Designing a minibinder against a HigA family antidote protein

The target is a bacterial HigA family addiction module antidote protein.

Target sequence: MFRRAVHPGEILQGELAELDVTPTEFARQVDVPPNRVSQIIAGKRSVTSDTALRFGHWFGVDPQFWLNLQAQFDLAAAEESVGAAVRALPTAPNLS

Starting binder sequence: MDALEEAMRILREARRRFGVDRESTMRVLLFLIMNGDLSDEAVRRIARRVMGDPEAAEEAIREA

Computed backbone of the complex, before any changes:
Amino acid sequence: MFRRAVHPGEILQGELAELDVTPTEFARQVDVPPNRVSQIIAGKRSVTSDTALRFGHWFGVDPQFWLNLQAQFDLAAAEESVGAAVRALPTAPNLS
Amino acid sequence: MDALEEAMRILREARRRFGVDRESTMRVLLFLIMNGDLSDEAVRRIARRVMGDPEAAEEAIREA
Repeated sequence: MFRRAVHPGEILQGELAELDVTPTEFARQVDVPPNRVSQIIAGKRSVTSDTALRFGHWFGVDPQFWLNLQAQFDLAAAEESVGAAVRALPTAPNLS
Repeated sequence: MDALEEAMRILREARRRFGVDRESTMRVLLFLIMNGDLSDEAVRRIARRVMGDPEAAEEAIREA
């Protein structure tokens, strides 16, 4: 069974809902345009390093968490797009 | 509800009801996402372990 792609925005939306903080108020508190937060939540915008620092600070967690989520999402999306073709390619010789 | 969505709810409950710190629950969540070959049952089991024994869950992550 393949694990579905999880965009960082899905995690962000759930965390904000748990804290009863609206995306608009969150955007104000981390000093970004409200549409940036809404686009991340919708899965239409990536978390960059700047954004990861702001989110990490606000939530009190390592900013690396947000970048790792983004990387995993990007890999999952790439796997859906080109995974079969890539798996048909050769691998390095045993001598690496 | 898929297993990962259920795991997320369980991890939030671990914070809310049992005081597990946010960073620990987020490390476990990232582990579950990164290990896409885990069965649905394993995903749920690992999340529930955090609620009962967060140190055991962290130790399993370090060994993986």

All the complexes described here are computer models, and every binding outcome is a prediction drawn from them rather than a measurement.

1. What happens when the binder takes R12N in helix 1, with L29M and L30I in helix 2?

Result: Predicted binding is reduced, and the starting design remains the parent. In the parent, R12 forms a salt bridge with target E15, L29 rests against target I11, and L30 against target N68. Asparagine cannot supply the positive charge, and the other mutations reshape nonpolar contacts. The variant cannot be placed reliably on the target, so its own contacts are unknown.

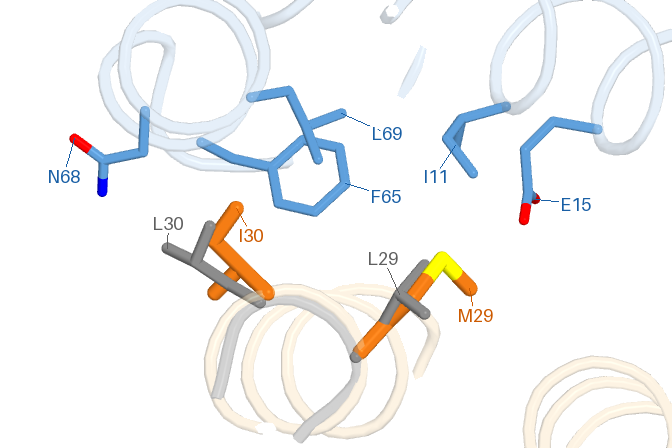
Binder mutations L30I and L29M near target I11, F65 and N68, with old side chains in gray, new ones in orange and target residues in blue. In every panel, a dashed line is a polar contact in that particular model; the text counts only contacts that most of the models share.

2. How does the binder fare with E5D in helix 1, I33H in helix 2 and L38W in the following loop?

Result: This set is predicted to be very damaging and is dropped. Parent E5 only grazes target R4, I33 lies against target V6 and Q72, and the backbone of L38 hydrogen-bonds to target R3. A polar histidine or a bulky tryptophan could upset this region, but no dependable pose emerges to show which mutation matters.

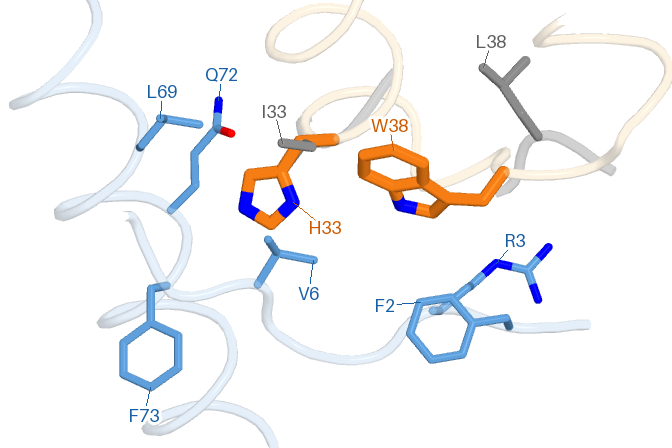
Binder mutations I33H and L38W beside target R3, V6 and Q72.

3. What does D2E near the N-terminus do alongside R22P and L30F in helix 2?

Result: The variant is expected to be a weaker binder, and the parent stays. Binder D2 pairs with target R4, L30 touches target N68, and R22 bridges to target E15 while lying against F59 and V61. Proline removes that positive charge and can disturb a helix, making it a plausible culprit, though the variant's placement is too uncertain to tell.

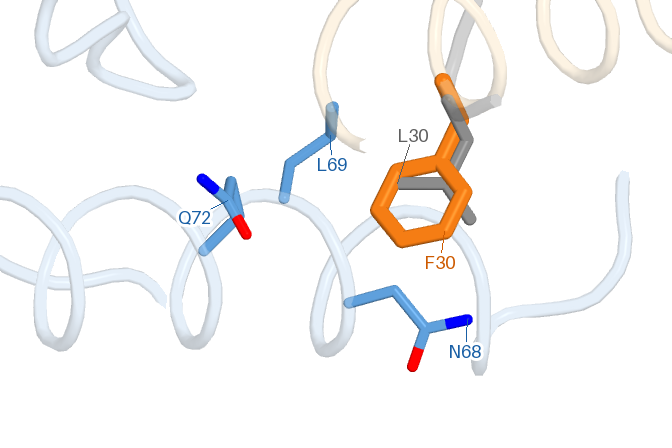
Binder mutation L30F with target N68, L69 and Q72.

4. What follows from R16H in helix 1, plus E23I and M34Y in helix 2?

Result: The variant is predicted to bind more weakly and is set aside. Binder H16 gains a hydrogen bond to target E18, which the arginine hardly reached. I23 removes a negative charge near target D62 but only brushes G60 and V61, and Y34 keeps methionine's contact with target Q72. These changes look harmless or helpful, so the contacts do not explain the loss.

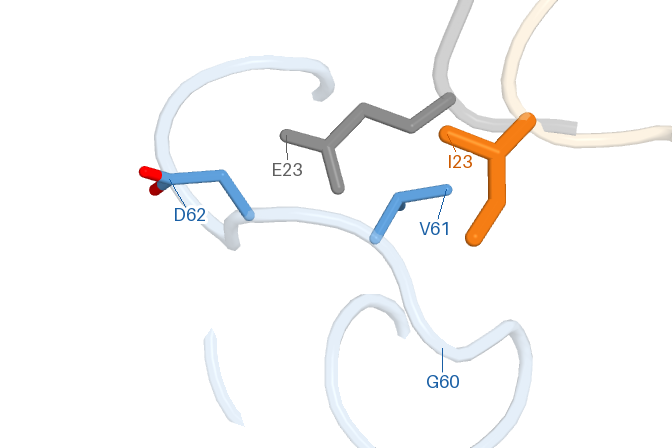
Binder mutation E23I near target G60, V61 and D62.

5. How do E23V, M26R and M34A in helix 2 work with D40E in helix 3?

Result: Predicted binding is sharply reduced, leaving the parent in place. Parent M26 sits against target E15, V61 and F65, a partly nonpolar site that may suit arginine poorly. The other mutations remove the charge near target D62, shorten the side chain touching target Q72, and lengthen the acid paired with target R3. Without a trustworthy model of the complex, their effects cannot be separated.

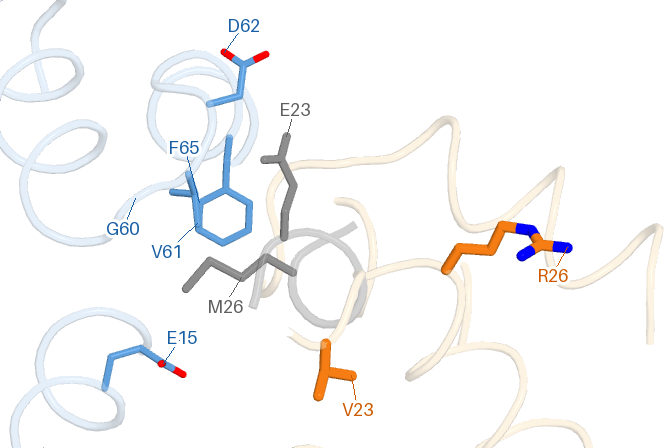
Binder mutations M26R and E23V, with the variant laid onto the parent's pose, near target E15, V61, D62 and F65.

6. What is the effect of L4Y, E5D and M8F, all in helix 1?

Result: The combination is predicted to be advantageous and becomes the parent. Binder Y4 keeps leucine's contacts with target R3 and V6 and adds R4. D5 forms a salt bridge with target R4, which the glutamate only grazed, although it also sits near the like charge of target E10. F8 takes over methionine's contact with target I11, and binder L29 now reaches target F65. Broader aromatic surfaces and the new charge pair may all contribute.

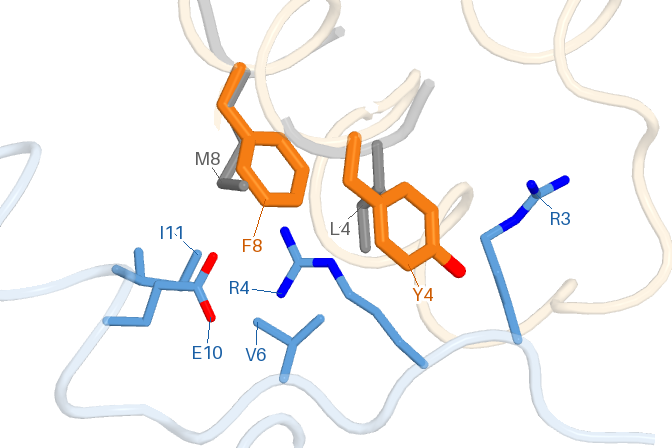
Binder mutations L4Y and M8F against target R3, R4, V6 and I11.

7. What if Y4V in helix 1 is combined with R22P, L29I and L30F in helix 2?

Result: A much weaker binder is expected, so none is kept. Valine offers less surface than Y4 presents to target R3, R4 and V6. Proline cannot reproduce R22's salt bridge to target E15 or its hydrogen bond to the backbone of F59. Both replaced leucines touch target F65 in the parent. Any of these changes could matter, and the variant's position on the target is unresolved.

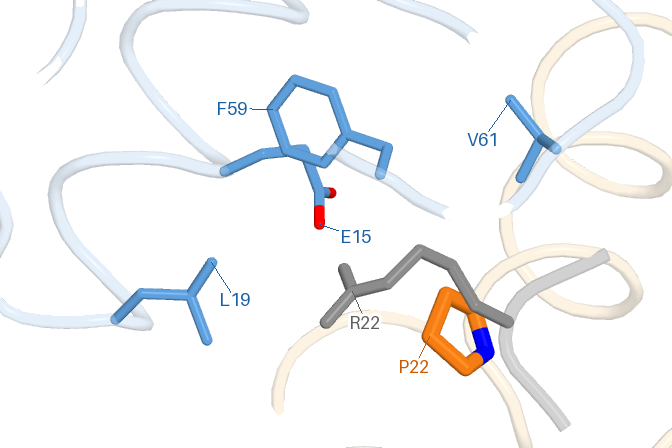
Binder mutation R22P near target E15, F59 and V61.

8. How does the binder respond to Y4R and R15K in helix 1, with L29I in helix 2?

Result: Predicted binding is reduced, and the parent is retained. The new arginine still touches target R3 and hydrogen-bonds to the backbone of target R4, but it gives up V6 and brings positive charge close to that target arginine. Binder D2 switches its salt bridge from target R4 to R3. I29 keeps target I11 but loses F65. K15 pairs with target E15 and E18, where the parent's arginine reaches only E15, so repulsion and lost packing seem the likelier causes.

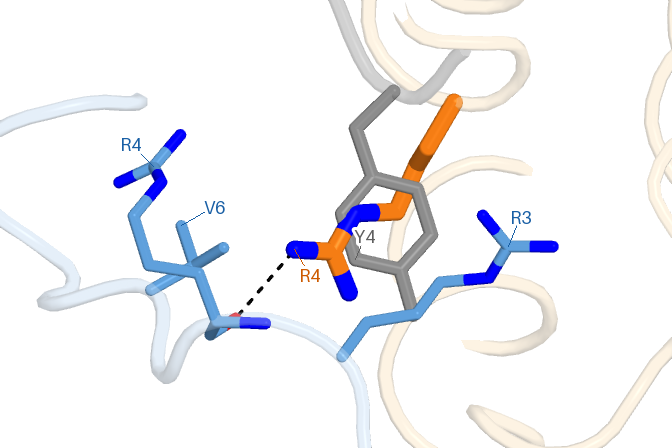
Binder mutation Y4R beside target R3, R4 and V6.

9. What comes of D2Y, Y4F and F8D toward the N-terminus, together with D40Q in helix 3?

Result: These mutations are predicted to be severely damaging and are discarded. They remove the acids paired with target R4 and R3, strip the hydroxyl from binder Y4, and put a charge where F8 meets target I11. Lost salt bridges and an acid facing a nonpolar surface could both hurt, but the model finds no convincing binding arrangement.

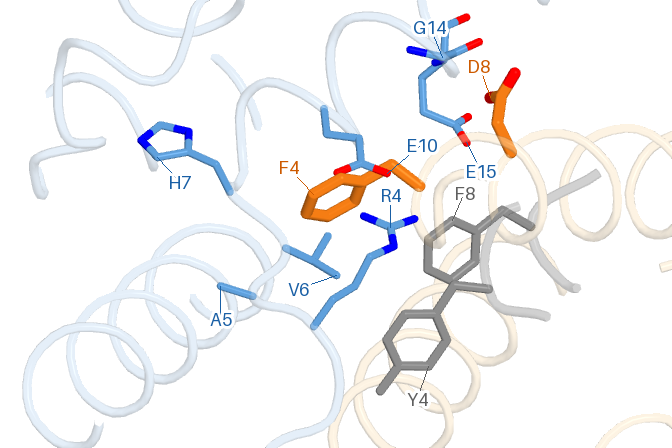
Binder mutations Y4F and F8D, with the variant laid onto the parent's pose, near target R4, V6 and E10.

10. What does I33L in helix 2 do by itself?

Result: The variant is predicted to bind far more weakly, so isoleucine stays. Leucine still touches target V6, but a backbone hydrogen bond replaces the packing against target Q72. Binder Y4 also loses contact with target R4, and L29 with target F65. Since these side chains are isomers, the result suggests that isoleucine's branching near the backbone helps seat the binder.

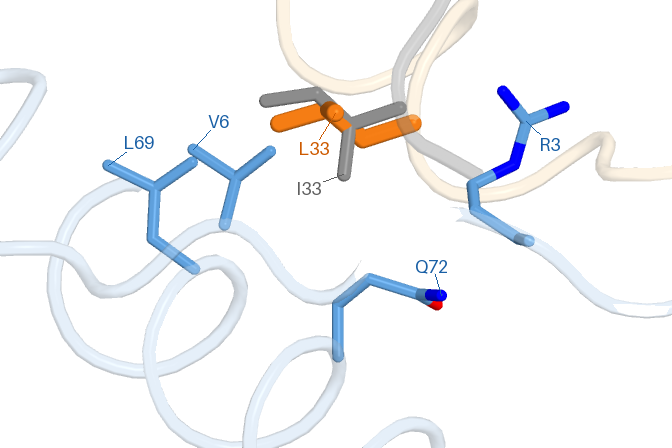
Binder mutation I33L near target V6, L69 and Q72.

11. And what about L30E alone, in the same helix?

Result: Predicted binding is improved, and this variant is the new parent. Glutamate preserves leucine's contacts with target F65, N68 and L69 and adds a hydrogen bond to N68. Binder I33 gains target I11 and L69, while R22 loses its salt bridge to target E15. The site appears to suit a side chain whose carbon stem lies along nonpolar residues while its tip accepts a hydrogen bond.

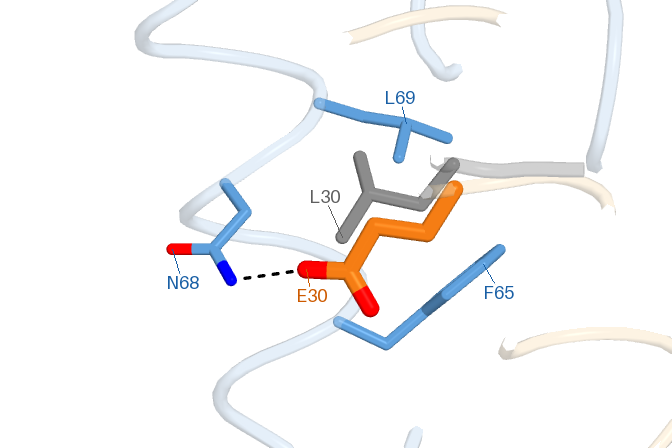
Binder mutation L30E with target F65, N68 and L69.

12. How do R15K in helix 1, E23L and S24T in helix 2, and V43L in helix 3 perform together?

Result: The variant is predicted to bind more tightly, and all four mutations are carried forward. Binder K15 adds target E18 to its pairing with E15. L23 settles against target V61 and L43 against target R3, where their predecessors made only glancing contact. Position 24 stays off the interface. Binder R22 now bridges to target E15 and E18, while R16 releases E18. Fuller packing and rearranged charge pairs probably help, but no mutation can take the credit alone; R15K also appears in unsuccessful variant 8.

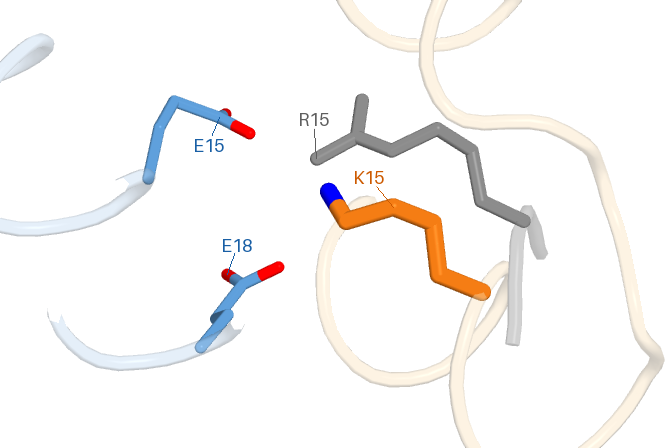
Binder mutation R15K facing target E15 and E18.

13. What happens with I46A in helix 3?

Result: It is predicted to be highly damaging and is not adopted. Neither side chain makes steady contact with the target. Even so, binder K15 loses target E15, L29 loses F65 and I33 loses V6, while M26 gains target E15 and W66. Isoleucine may support the binder's own helical bundle, with the much smaller alanine letting the binding surface shift.

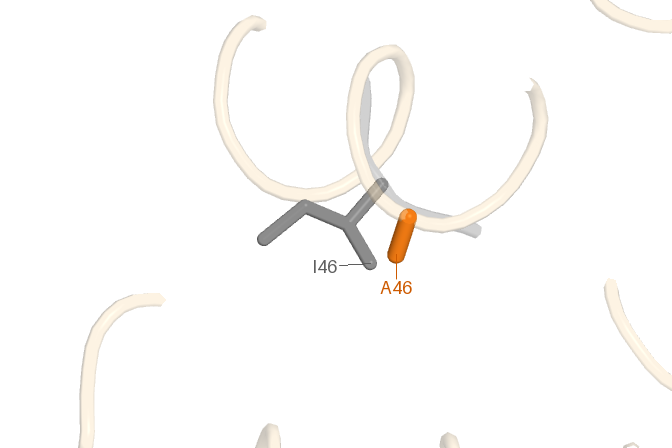
Binder mutation I46A, with no target residue close enough to draw.

14. How does V28L in helix 2 fare?

Result: Predicted binding is greatly reduced, and valine is kept. Position 28 has no lasting target contact in either form. Its neighbor L29 loses target F65, while binder I33 gains target I11. The larger leucine may disturb packing within the binder, though these modest contact changes do not explain so large a drop.

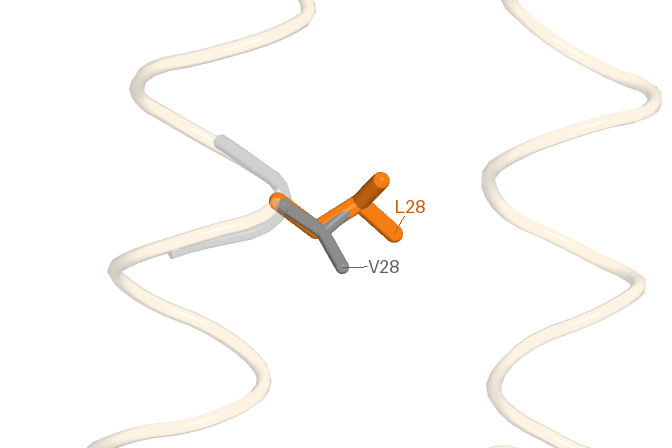
Binder mutation V28L, with no target residue within drawing range.

15. What if V28L is joined by F8R in helix 1 and I61L in helix 4?

Result: This variant is expected to be a far weaker binder than the parent, which stands. Binder F8 covers target V6 and I11, whereas the arginine merely skims G14 and E18. Binder L29 loses target I11, and Y4 trades target R3 for I11. Positions 28 and 61 stay away from the target. Losing the ring looks unfavorable, but V28L causes a large predicted loss alone, so the cost of F8R is unclear.

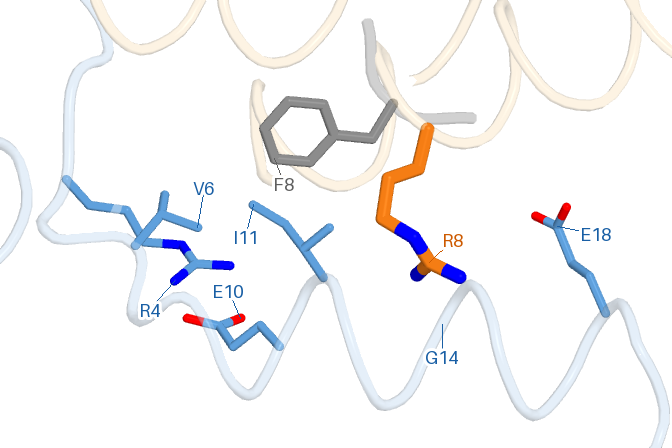
Binder mutation F8R near target V6, I11, G14 and E18.

16. What do K15Y in helix 1, R22Y and M34Y in helix 2, and S39E in the next loop bring?

Result: Predicted binding is heavily reduced, and the set is abandoned. Binder K15 and R22 both pair with target E15 and E18, and neutral tyrosines cannot form those salt bridges. Parent M34 touches target N68, and S39 only brushes target R3. Lost charge pairing is a reasonable explanation, but the variant has no reliable pose to confirm it.

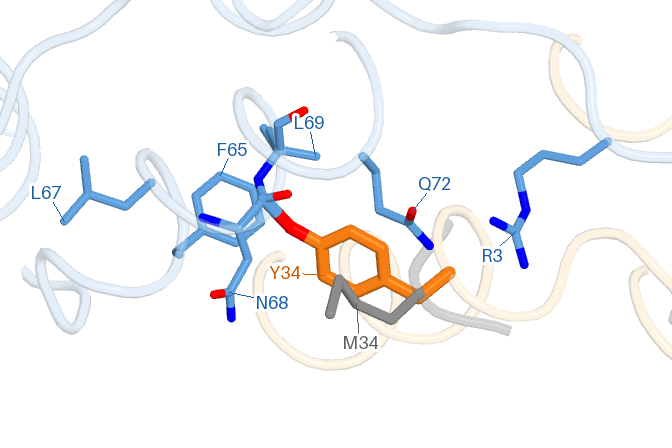
Binder mutation M34Y near target N68, L69 and Q72.

17. What is the outcome of A3G in helix 1, with R22Q and L29F in helix 2?

Result: The variant is predicted to bind much more weakly, so the parent is unchanged. Glutamine loses R22's salt bridges to target E15 and E18 and its contact with L19. Binder F29 keeps target I11 but exchanges F65 for E15, and G3 loses alanine's faint contact with target R3. Binder K15 also lets go of target E18. New salt bridges from binder R12 and R16 apparently do not make up for these losses.

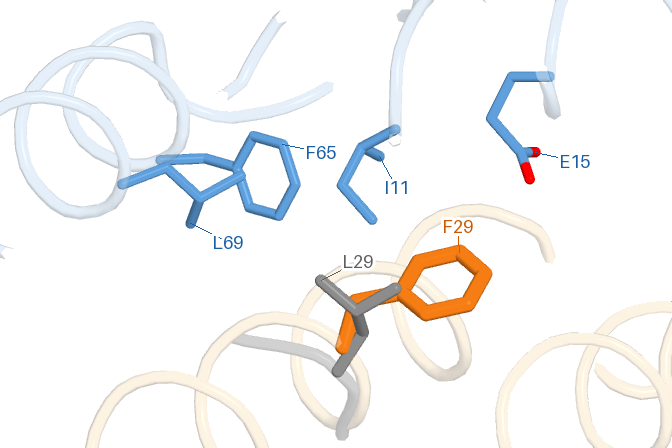
Binder mutation L29F among target I11, E15 and F65.

18. How does the binder do with D2E near the N-terminus, F8M in helix 1, R22Y in helix 2 and L43M in helix 3?

Result: Together they are predicted to be strongly damaging, and none is retained. Three keep the general chemistry of side chains facing target R4, V6 and I11, and R3, respectively. R22Y removes the charge paired with target E15 and E18. Every variant that replaces R22 has reduced predicted binding, but all carry other mutations, and this one's pose is too uncertain to interpret.

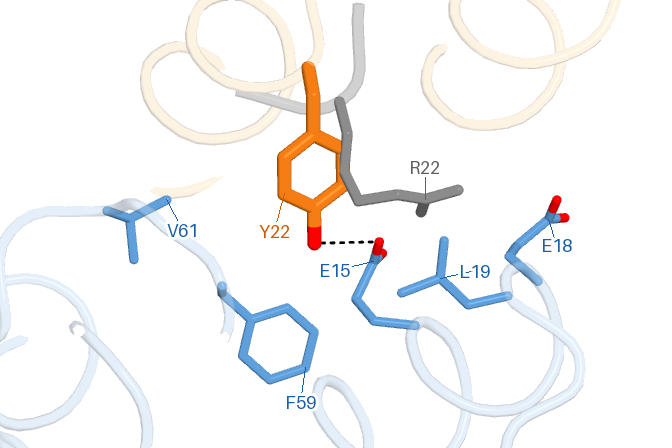
Binder mutation R22Y near target E15, E18 and L19.

19. What does L38Y do in the loop between helices 2 and 3?

Result: The mutation is predicted to be damaging, and leucine remains. The backbone hydrogen bond to target R3 survives, so the contacts do not account for the decline. A larger, more polar side chain may fit the binder's own structure less well.

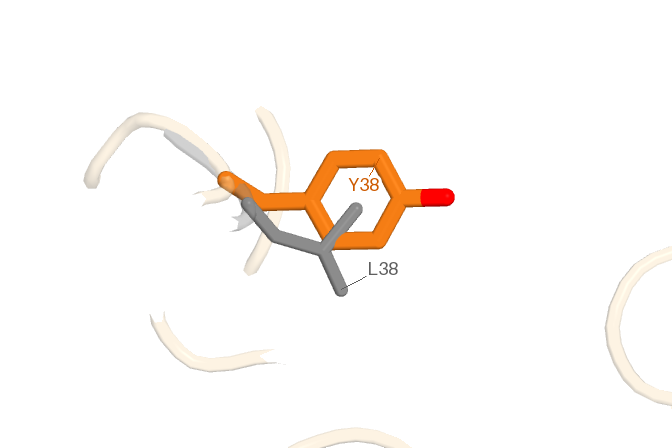
Binder mutation L38Y, with no target residue near enough to be shown.

The best design overall is variant 12, which carries L4Y, E5D, M8F, R15K, E23L, S24T, L30E and V43L. It is predicted to bind far more tightly than the starting design, and its interface is modeled with confidence.

Final binder sequence: MDAYDEAFRILREAKRRFGVDRLTTMRVLEFLIMNGDLSDEALRRIARRVMGDPEAAEEAIREA

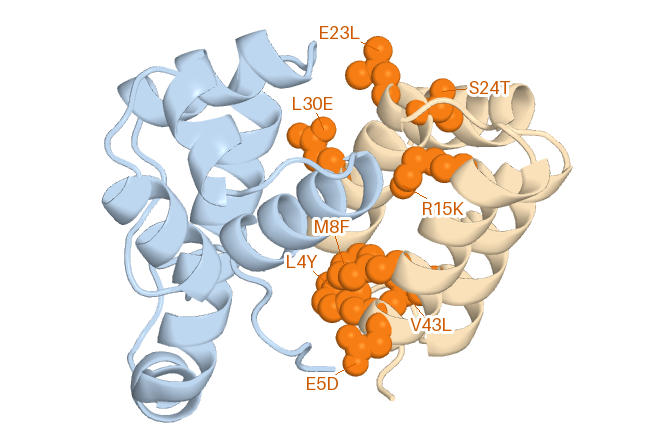
The whole final complex, with the target in pale blue, the binder in pale orange and side chains that differ from the start as orange spheres.

What does this target want from a binder? The predictions favor matched charges around a closely fitted nonpolar center. Target R3 and R4 are met by acids at binder positions 2, 5 and 40, with Y4 and L43 lying alongside and the backbone of L38 hydrogen-bonding to R3. Target E15 and E18 are met by positive side chains, binder K15 and R22.

In the center, the predictions favor aromatic Y4 and F8 over target V6, with F8 and L29 covering I11. Binder L23, M26 and L29 supply nonpolar side chains for the patch formed by target F59, V61 and F65. These preferences come mostly from modeled contacts and grouped mutations. Single mutations give firmer support for glutamate at binder position 30, which hydrogen-bonds to target N68, and for isoleucine at position 33, against target V6, L69 and Q72.

The predictions disfavor leucine at binder position 33 and tyrosine at 38. Less conclusively, they argue against charged side chains at 4, 8 or 26 and against removing the positive charge at 22. They also favor keeping V28 and I46, which make no steady target contact but may hold the binding surface in shape.